Interviewer: How does a binder grip a patch of loops and helices where acidic and basic side chains mingle with small polar and greasy ones? That is the problem posed by this glutaredoxin domain-containing protein from Clostridia.

The target sequence is: MDLINKFLGQEINITIYTSDTCTDCQAAKRFFSERGIDVNYKNIAEEKNREELKNKHGRMAVPTIIIGDKAILGFVDNKAQIIKLLRL

The starting nanobody is: QVQLVESGGGLVQAGGSLRLSCAASERTLSDYNVGWFRQAPGKEREFVAAIIAGEDITDYADSVKGRFTISRDNNKNTISLQMNSLKPEDTAVYYCAAQSPRYYDWDVGGFDHWGQGTQVTVSS

Structure prediction before any mutation:
């Protein structure tokens, strides 16, 4: 499923690698849900998502937040950067 | 604070097995991501295996997949590393490490709490 968001006329795909026990991941889910922003969540409980994360991004870390071609490690500490990138 | 103590290291012949244990004082390890790392003389500390808090999700370095198994024993509040088919290149000091449950990062820098280490020596 391709989840597409438009920000100032630009289509931006957001993908977040997550796990169920990650409280920073839950903070990210709440942030985007409250703002009606569509996110493609990839839970690392699935092996394919763990392997994808390691192979594409070189580090097993959650949440890993992909906005366009940028990868951001962690949500709470990077919230201001994310707000700026998405022009919120 | 979590204080971690490893045990089970020793000398073993190539092809043999060892079981390492990691125990915590004061806090339940089931609430933490726990990893095993190792450091051979003159080398950087490297990831071996990890198990995620509250889930049965495990991950392994490619060099140990199929030979090592990480497991959780909540009754004993321990995390174990079963090491089978040991090779001389597995010789290292093995460290247990715990990661605060806020977020996960399997890199060495993602772990906040470390044991003192246990020596594993595999002879040919």
């Amino acid at each position: 499923m391709d989840l597409i968001n438009k920000f100032l006329g630009q289509e931006i795909n957001i993908t977040i690698y997550t796990s169920d026990t990650c409280t920073d991941c839950q903070a990210a889910k709440r942030f985007f849900s409250e703002r009606g922003i569509d996110v493609n969540y990839k839970n690392i409980a699935e092996e394919k998502n763990r392997e994808e994360l390691k192979n594409k991004h070189g580090r097993m870390a959650v949440p890993t937040i992909i906005i366009g071609d940028k990868a951001i490690l962690g949500f709470v500490d990077n919230k201001a950067q994310i707000i700026k990138l998405l022009r919120l | 604070q979590v204080q971690l103590v490893e045990s089970g290291g020793g000398l073993v012949q190539a092809g043999g097995s060892l079981r390492l244990s990691c125990a915590a004082s004061e806090r339940t390890l089931s609430d933490y991501n726990v990893g095993w790392f190792r450091q051979a003389p003159g080398k950087e500390r490297e990831f071996v295996a990890a198990i995620i808090a509250g889930e049965d999700i495990t991950d392994y370095a490619d060099s140990v997949k199929g030979r090592f198994t990480i497991s959780r024993d909540n009754n004993k509040n321990t995390i174990s590393l079963q090491m089978n088919s040991l090779k001389p290149e597995d010789t290292a000091v093995y460290y247990c490490a715990a990661q605060s449950p806020r977020y996960y990062d399997w890199d060495v820098g993602g772990f906040d709490h470390w044991g003192q280490g246990t020596q594993v020596t595999v002879s040919s």

Designer: Every structure and binding effect here is inferred by computation, and none is observed. Numbering runs sequentially along each chain, without an antibody scheme. Mutations are always in the binder, and each variant is built on and compared with the running best.

Interviewer: What does Glu55Tyr do in CDR2?

Designer: The starting nanobody has no reliable placement on the target, so none of its residues, Glu55 included, has assignable contacts. Predicted affinity is essentially unchanged. The tyrosine lies against target Ser19, Asp20 and Ala45 and hydrogen-bonds to Asp20 and Asn43, without earning the variant a place.

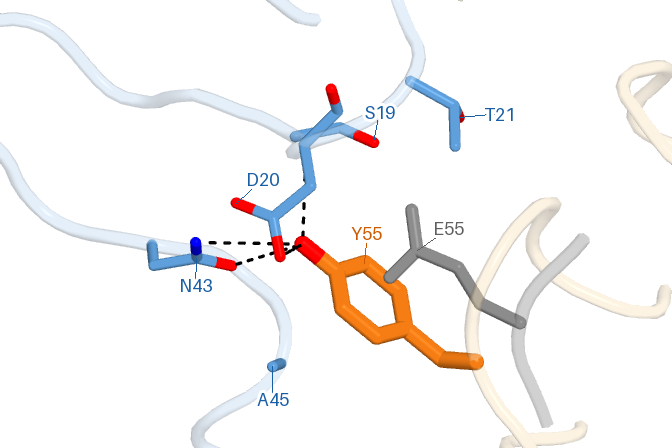
Glu55Tyr near target Ser19, Asp20 and Ala45, with the old side chain gray, the new one orange and target residues blue. These views use one predicted model apiece and draw its polar contacts as dashes; the text counts only contacts that most of the models share.

Interviewer: And Tyr104Phe, removing a hydroxyl in CDR3?

Designer: Tyr104's partners are likewise unknown, and the variant ranks about level. Phenylalanine meets target Ile44, Met60, Ala61 and Val62, pairing backbones with Val62, but brings no net gain.

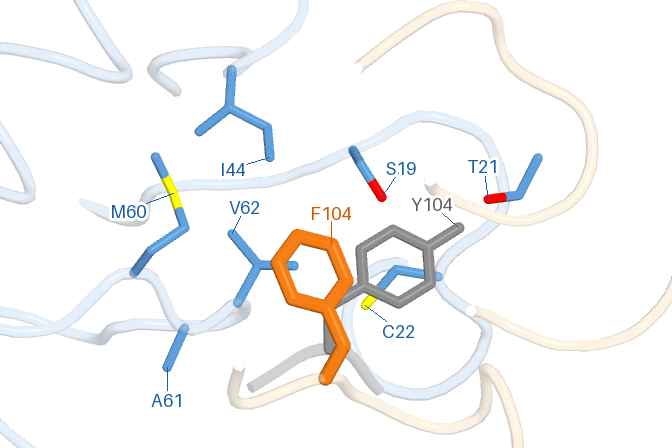
Tyr104Phe with target Ile44, Met60, Ala61 and Val62.

Interviewer: What about Ile57Leu/Asp105Pro, across CDR2 and CDR3?

Designer: Neither original residue has defined contacts. The modelled interaction gets weaker, and placement stays uncertain. Proline may constrain CDR3 awkwardly, but the mutations can't be separated.

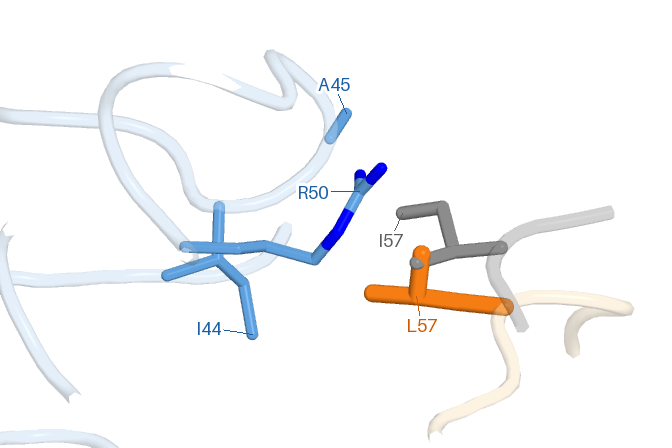
Ile57Leu with target Ile44, Ala45 and Arg50.

Interviewer: Thr58Val, in CDR2?

Designer: From an unplaced threonine to a similarly shaped valine, predicted affinity holds steady. No dependable binding geometry emerges.

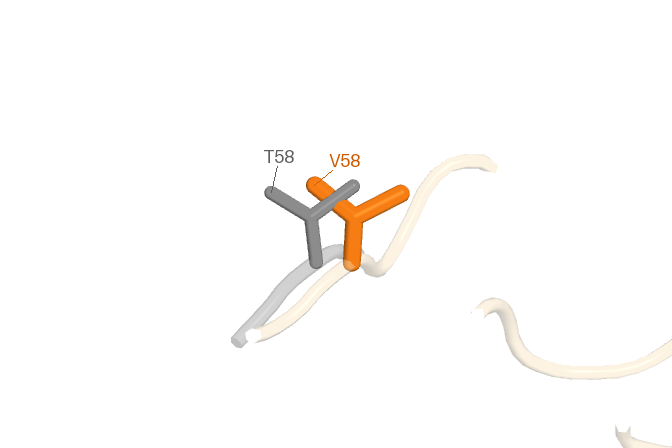
Thr58Val, with no target residue close enough to draw.

Interviewer: How does Arg102Tyr fare in CDR3?

Designer: Arg102 has no established partner, and replacing it ranks lower. With the complex still unsettled, contacts can't explain why.

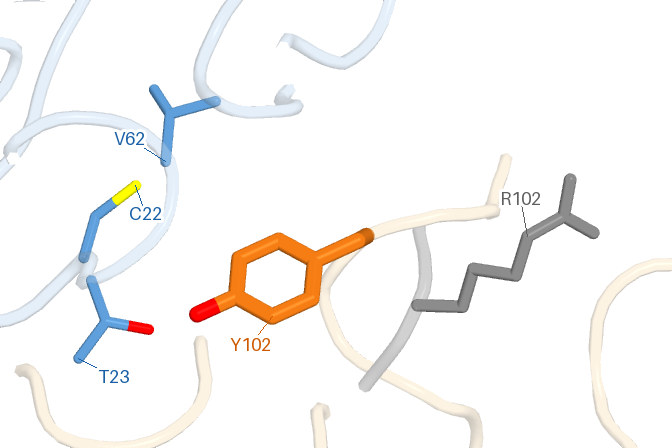
Arg102Tyr near target Cys22, Thr23 and Val62, with the old binder laid onto the new pose.

Interviewer: And next door, Tyr103Phe?

Designer: The tyrosine's contacts are undetermined, and the modelled interaction stays about as strong. Phenylalanine rests on target Ala61, Val62, Pro63, Leu73 and Gly74, a suitably nonpolar surface, yet gains nothing overall.

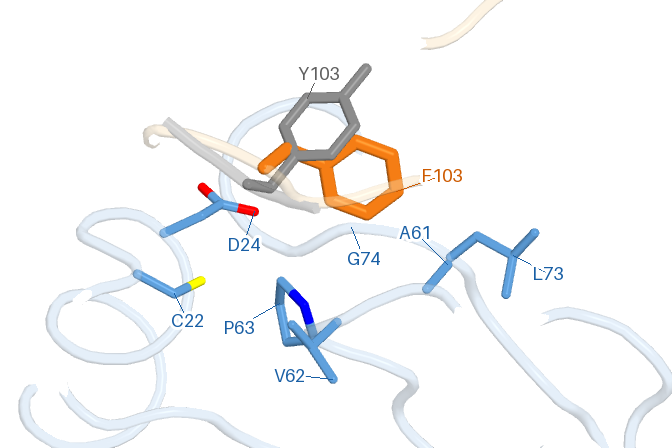
Tyr103Phe with target Ala61, Val62, Pro63 and Leu73.

Interviewer: Tyr104Ser/Trp106Met removes two CDR3 aromatics. What follows?

Designer: Neither has a known footing, and the ranking hardly moves. The variant isn't reliably docked either, so this says little about those rings.

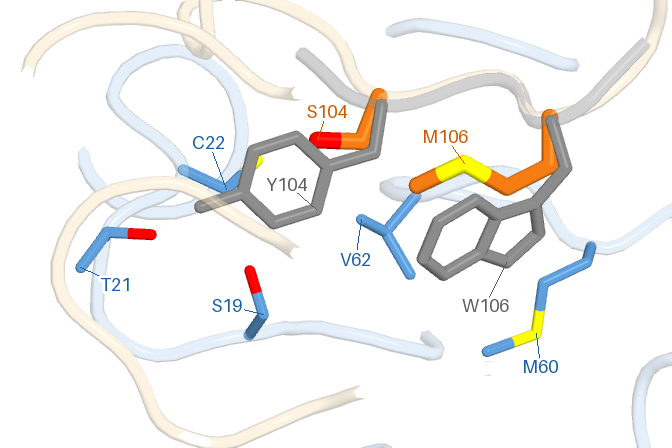
Tyr104Ser/Trp106Met near target Thr21, Cys22, Met60 and Val62.

Interviewer: What of Pro101Ile, in CDR3?

Designer: Pro101 has no identifiable partners. Predicted affinity stays similar, and the branched replacement leaves the placement unresolved.

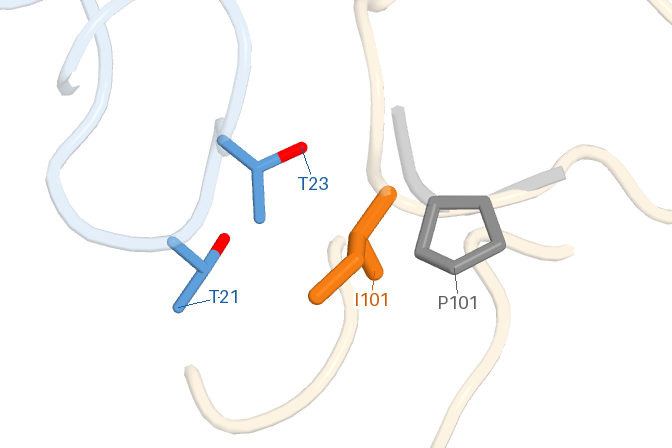
Pro101Ile near target Thr21 and Thr23.

Interviewer: And Ile57Val/Tyr104His?

Designer: Both begin without defined contacts, and the pair ranks much the same. Nothing settles, so the starting sequence remains the running best.

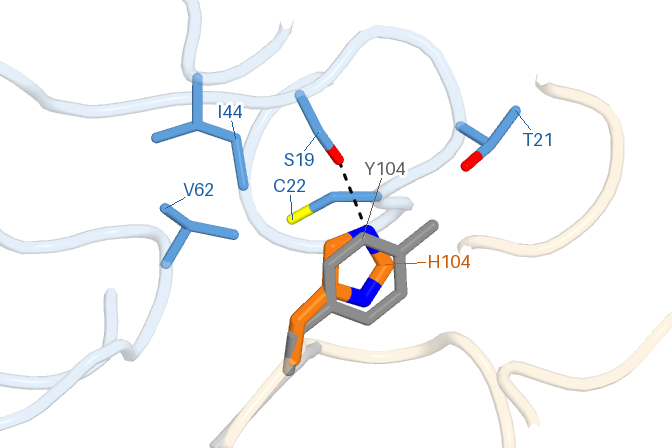
Tyr104His near target Ser19, Thr21, Cys22 and Val62.

Interviewer: What happens with Pro101Gly?

Designer: This replaces the same unplaced proline, and predicted affinity increases greatly, making it the running best. The nanobody now docks in a defined way, although Gly101 makes no lasting target contact. Since isoleucine didn't help, losing proline seems insufficient. Glycine's flexibility or small size probably lets CDR3 present its other residues.

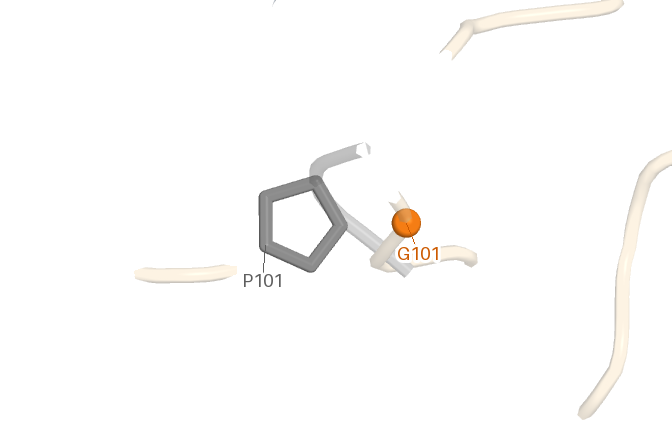
Pro101Gly, with no target residue close enough to draw.

Interviewer: On that background, Arg102Ser?

Designer: Arg102 lies against target Asp24, forms a salt bridge with it, and makes backbone hydrogen bonds with Thr23 and Asp24. The modelled interaction is about unchanged, so arginine stays. Serine keeps the backbone bonds, suggesting the salt bridge is dispensable. There may be compensation elsewhere: binder Glu55 and Lys65 gain polar contacts, though binder Trp106 loses packing.

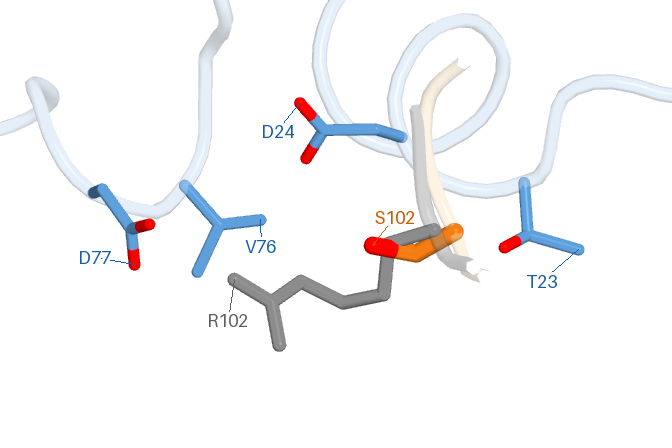
Arg102Ser with target Thr23, Asp24, Val76 and Asp77.

Interviewer: What about Ile52Asn, in CDR2?

Designer: Ile52 only grazes target Thr21 and Ile44. The variant ranks far lower, and the defined docking disappears. Such faint contacts don't explain that; perhaps isoleucine supports the binder's own loops in a way polar asparagine cannot.

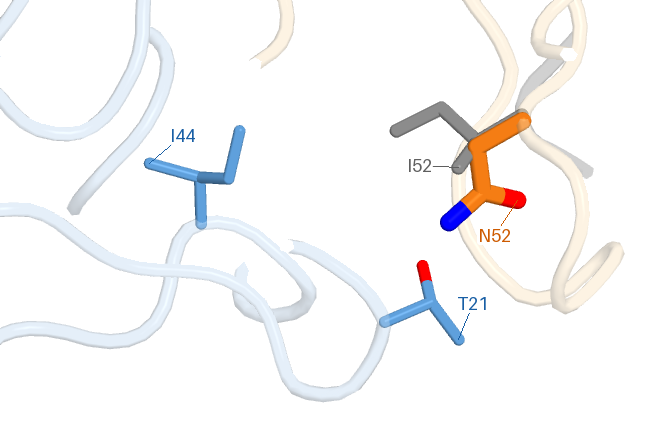
Ile52Asn near target Thr21 and Ile44.

Interviewer: And the adjacent pair, Ala53Ser/Gly54Lys?

Designer: Ala53's backbone hydrogen-bonds to target Thr21, which Gly54 just brushes. Predicted affinity increases, and both mutations are carried forward. Ser53 has no persistent contact, while Lys54 leans on Thr21. Binder Glu55 gains a hydrogen bond to target Ser19, and binder Thr58 a backbone bond to target Arg50, although Trp106 loses packing. CDR2 may be seated better, but neither mutation can take sole credit.

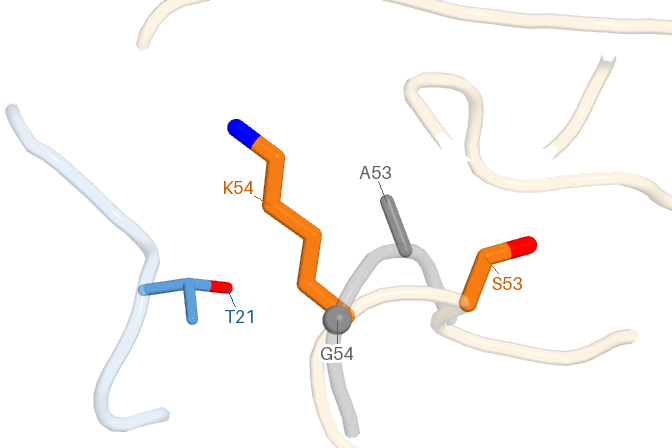
Ala53Ser/Gly54Lys beside target Thr21.

Interviewer: What does Ile57Trp do?

Designer: Ile57 rests against target Ala45. With tryptophan the modelled interaction gets stronger, giving a new running best. The broad ring spans target Ile44, Ala45, Arg50 and Met60, probably covering nonpolar surface that isoleucine cannot reach. Binder Asp59 now meets Met60, and Trp106 regains Ile44 and Val62. Binder Lys54 leaves Thr21, and Glu55 no longer sits near the like charge of target Asp20.

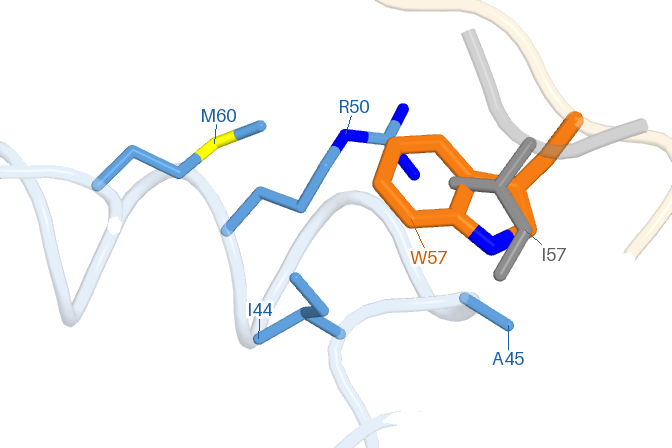
Ile57Trp with target Ile44, Ala45, Arg50 and Met60.

Interviewer: And Tyr104Trp?

Designer: Tyr104 now nestles against target Thr21, Cys22 and Val62, hydrogen-bonding to Thr21's side chain and backbone and to Val62's backbone. Predicted affinity decreases sharply. Tryptophan keeps the packing and the Val62 bond and reaches Ser19, but loses the Thr21 bonds; a new salt bridge from binder Asp107 to target Arg59 doesn't compensate. This spot probably suits tyrosine's size and hydroxyl. The earlier neutral replacements were judged against an undocked binder, which may have had little to lose.

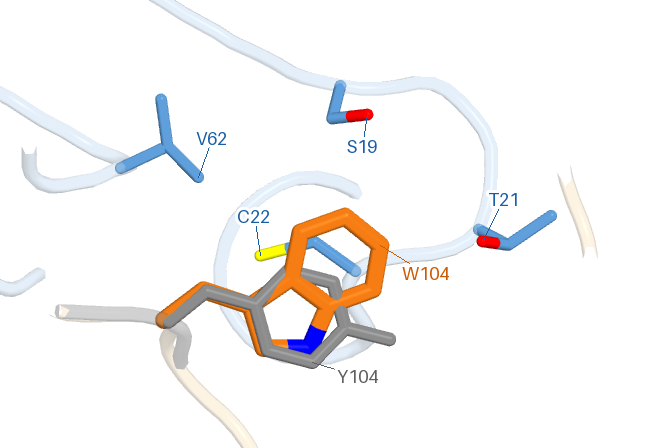
Tyr104Trp with target Ser19, Thr21, Cys22 and Val62.

Interviewer: What about Ile52Val/Trp57Leu?

Designer: Ile52 has no stable target contact at this point, while Trp57 covers target Ile44, Ala45, Arg50 and Met60. This variant ranks much lower. Val52 skims Thr21, and Leu57 keeps only Ile44 and Arg50. Binder Glu55 loses its backbone-directed hydrogen bond to target Asp20 and faces that residue's negative charge again. Reduced coverage and poorer loop support are both plausible causes.

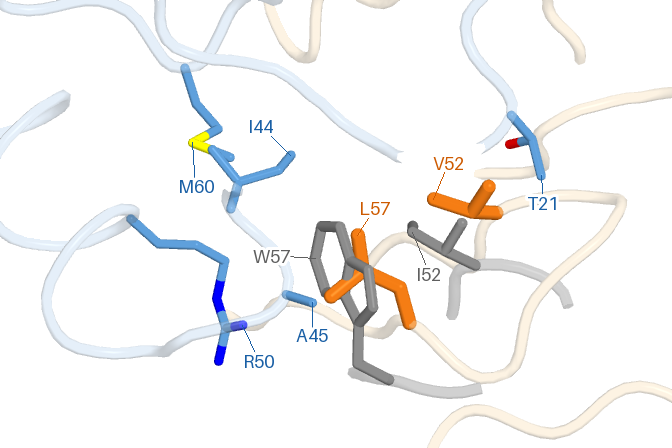
Ile52Val/Trp57Leu with target Thr21, Ile44, Ala45, Arg50 and Met60.

Interviewer: Which design comes out best overall?

Designer: Ala53Ser/Gly54Lys/Ile57Trp/Pro101Gly, which ranks far higher than the start and has a confidently predicted interface.

Its sequence is: QVQLVESGGGLVQAGGSLRLSCAASERTLSDYNVGWFRQAPGKEREFVAAIISKEDWTDYADSVKGRFTISRDNNKNTISLQMNSLKPEDTAVYYCAAQSGRYYDWDVGGFDHWGQGTQVTVSS

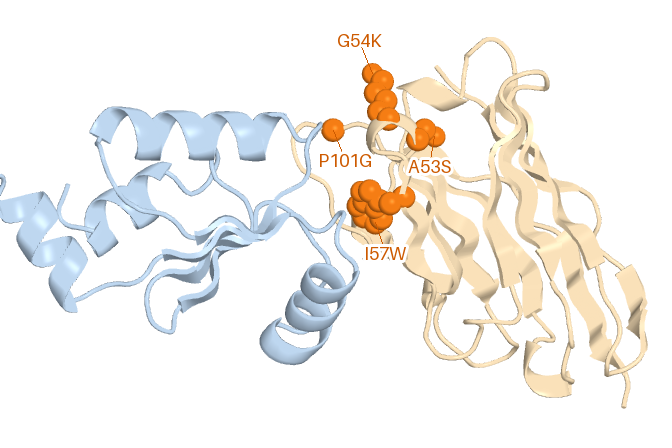
The whole final complex, with the target pale blue, the binder pale orange and side chains that differ from the start as orange spheres.

Interviewer: So what does this target want from a binder?

Designer: The predictions favor a broad aromatic at binder position 57, over target Ile44, Ala45, Arg50 and Met60, and tyrosine at 104, bonding to target Thr21 and Val62. Glycine at 101 and isoleucine at 52 seem to support that arrangement indirectly.

Around these, binder Trp106 covers target Ile44 and Met60 through Val62, binder Glu55 hydrogen-bonds along target Ser19 through Thr21, and the backbone at binder 102 holds target Thr23 and Asp24. Complementary charges complete the modelled interface, though their individual worth is unestablished: binder Asp59 with target Arg50 and Lys54, binder Lys65 with target Glu47 and Glu51, and binder Asp105 with target Arg59.

The predictions argue against proline or isoleucine at 101, asparagine at 52, tryptophan at 104, and shrinking 52 and 57 together.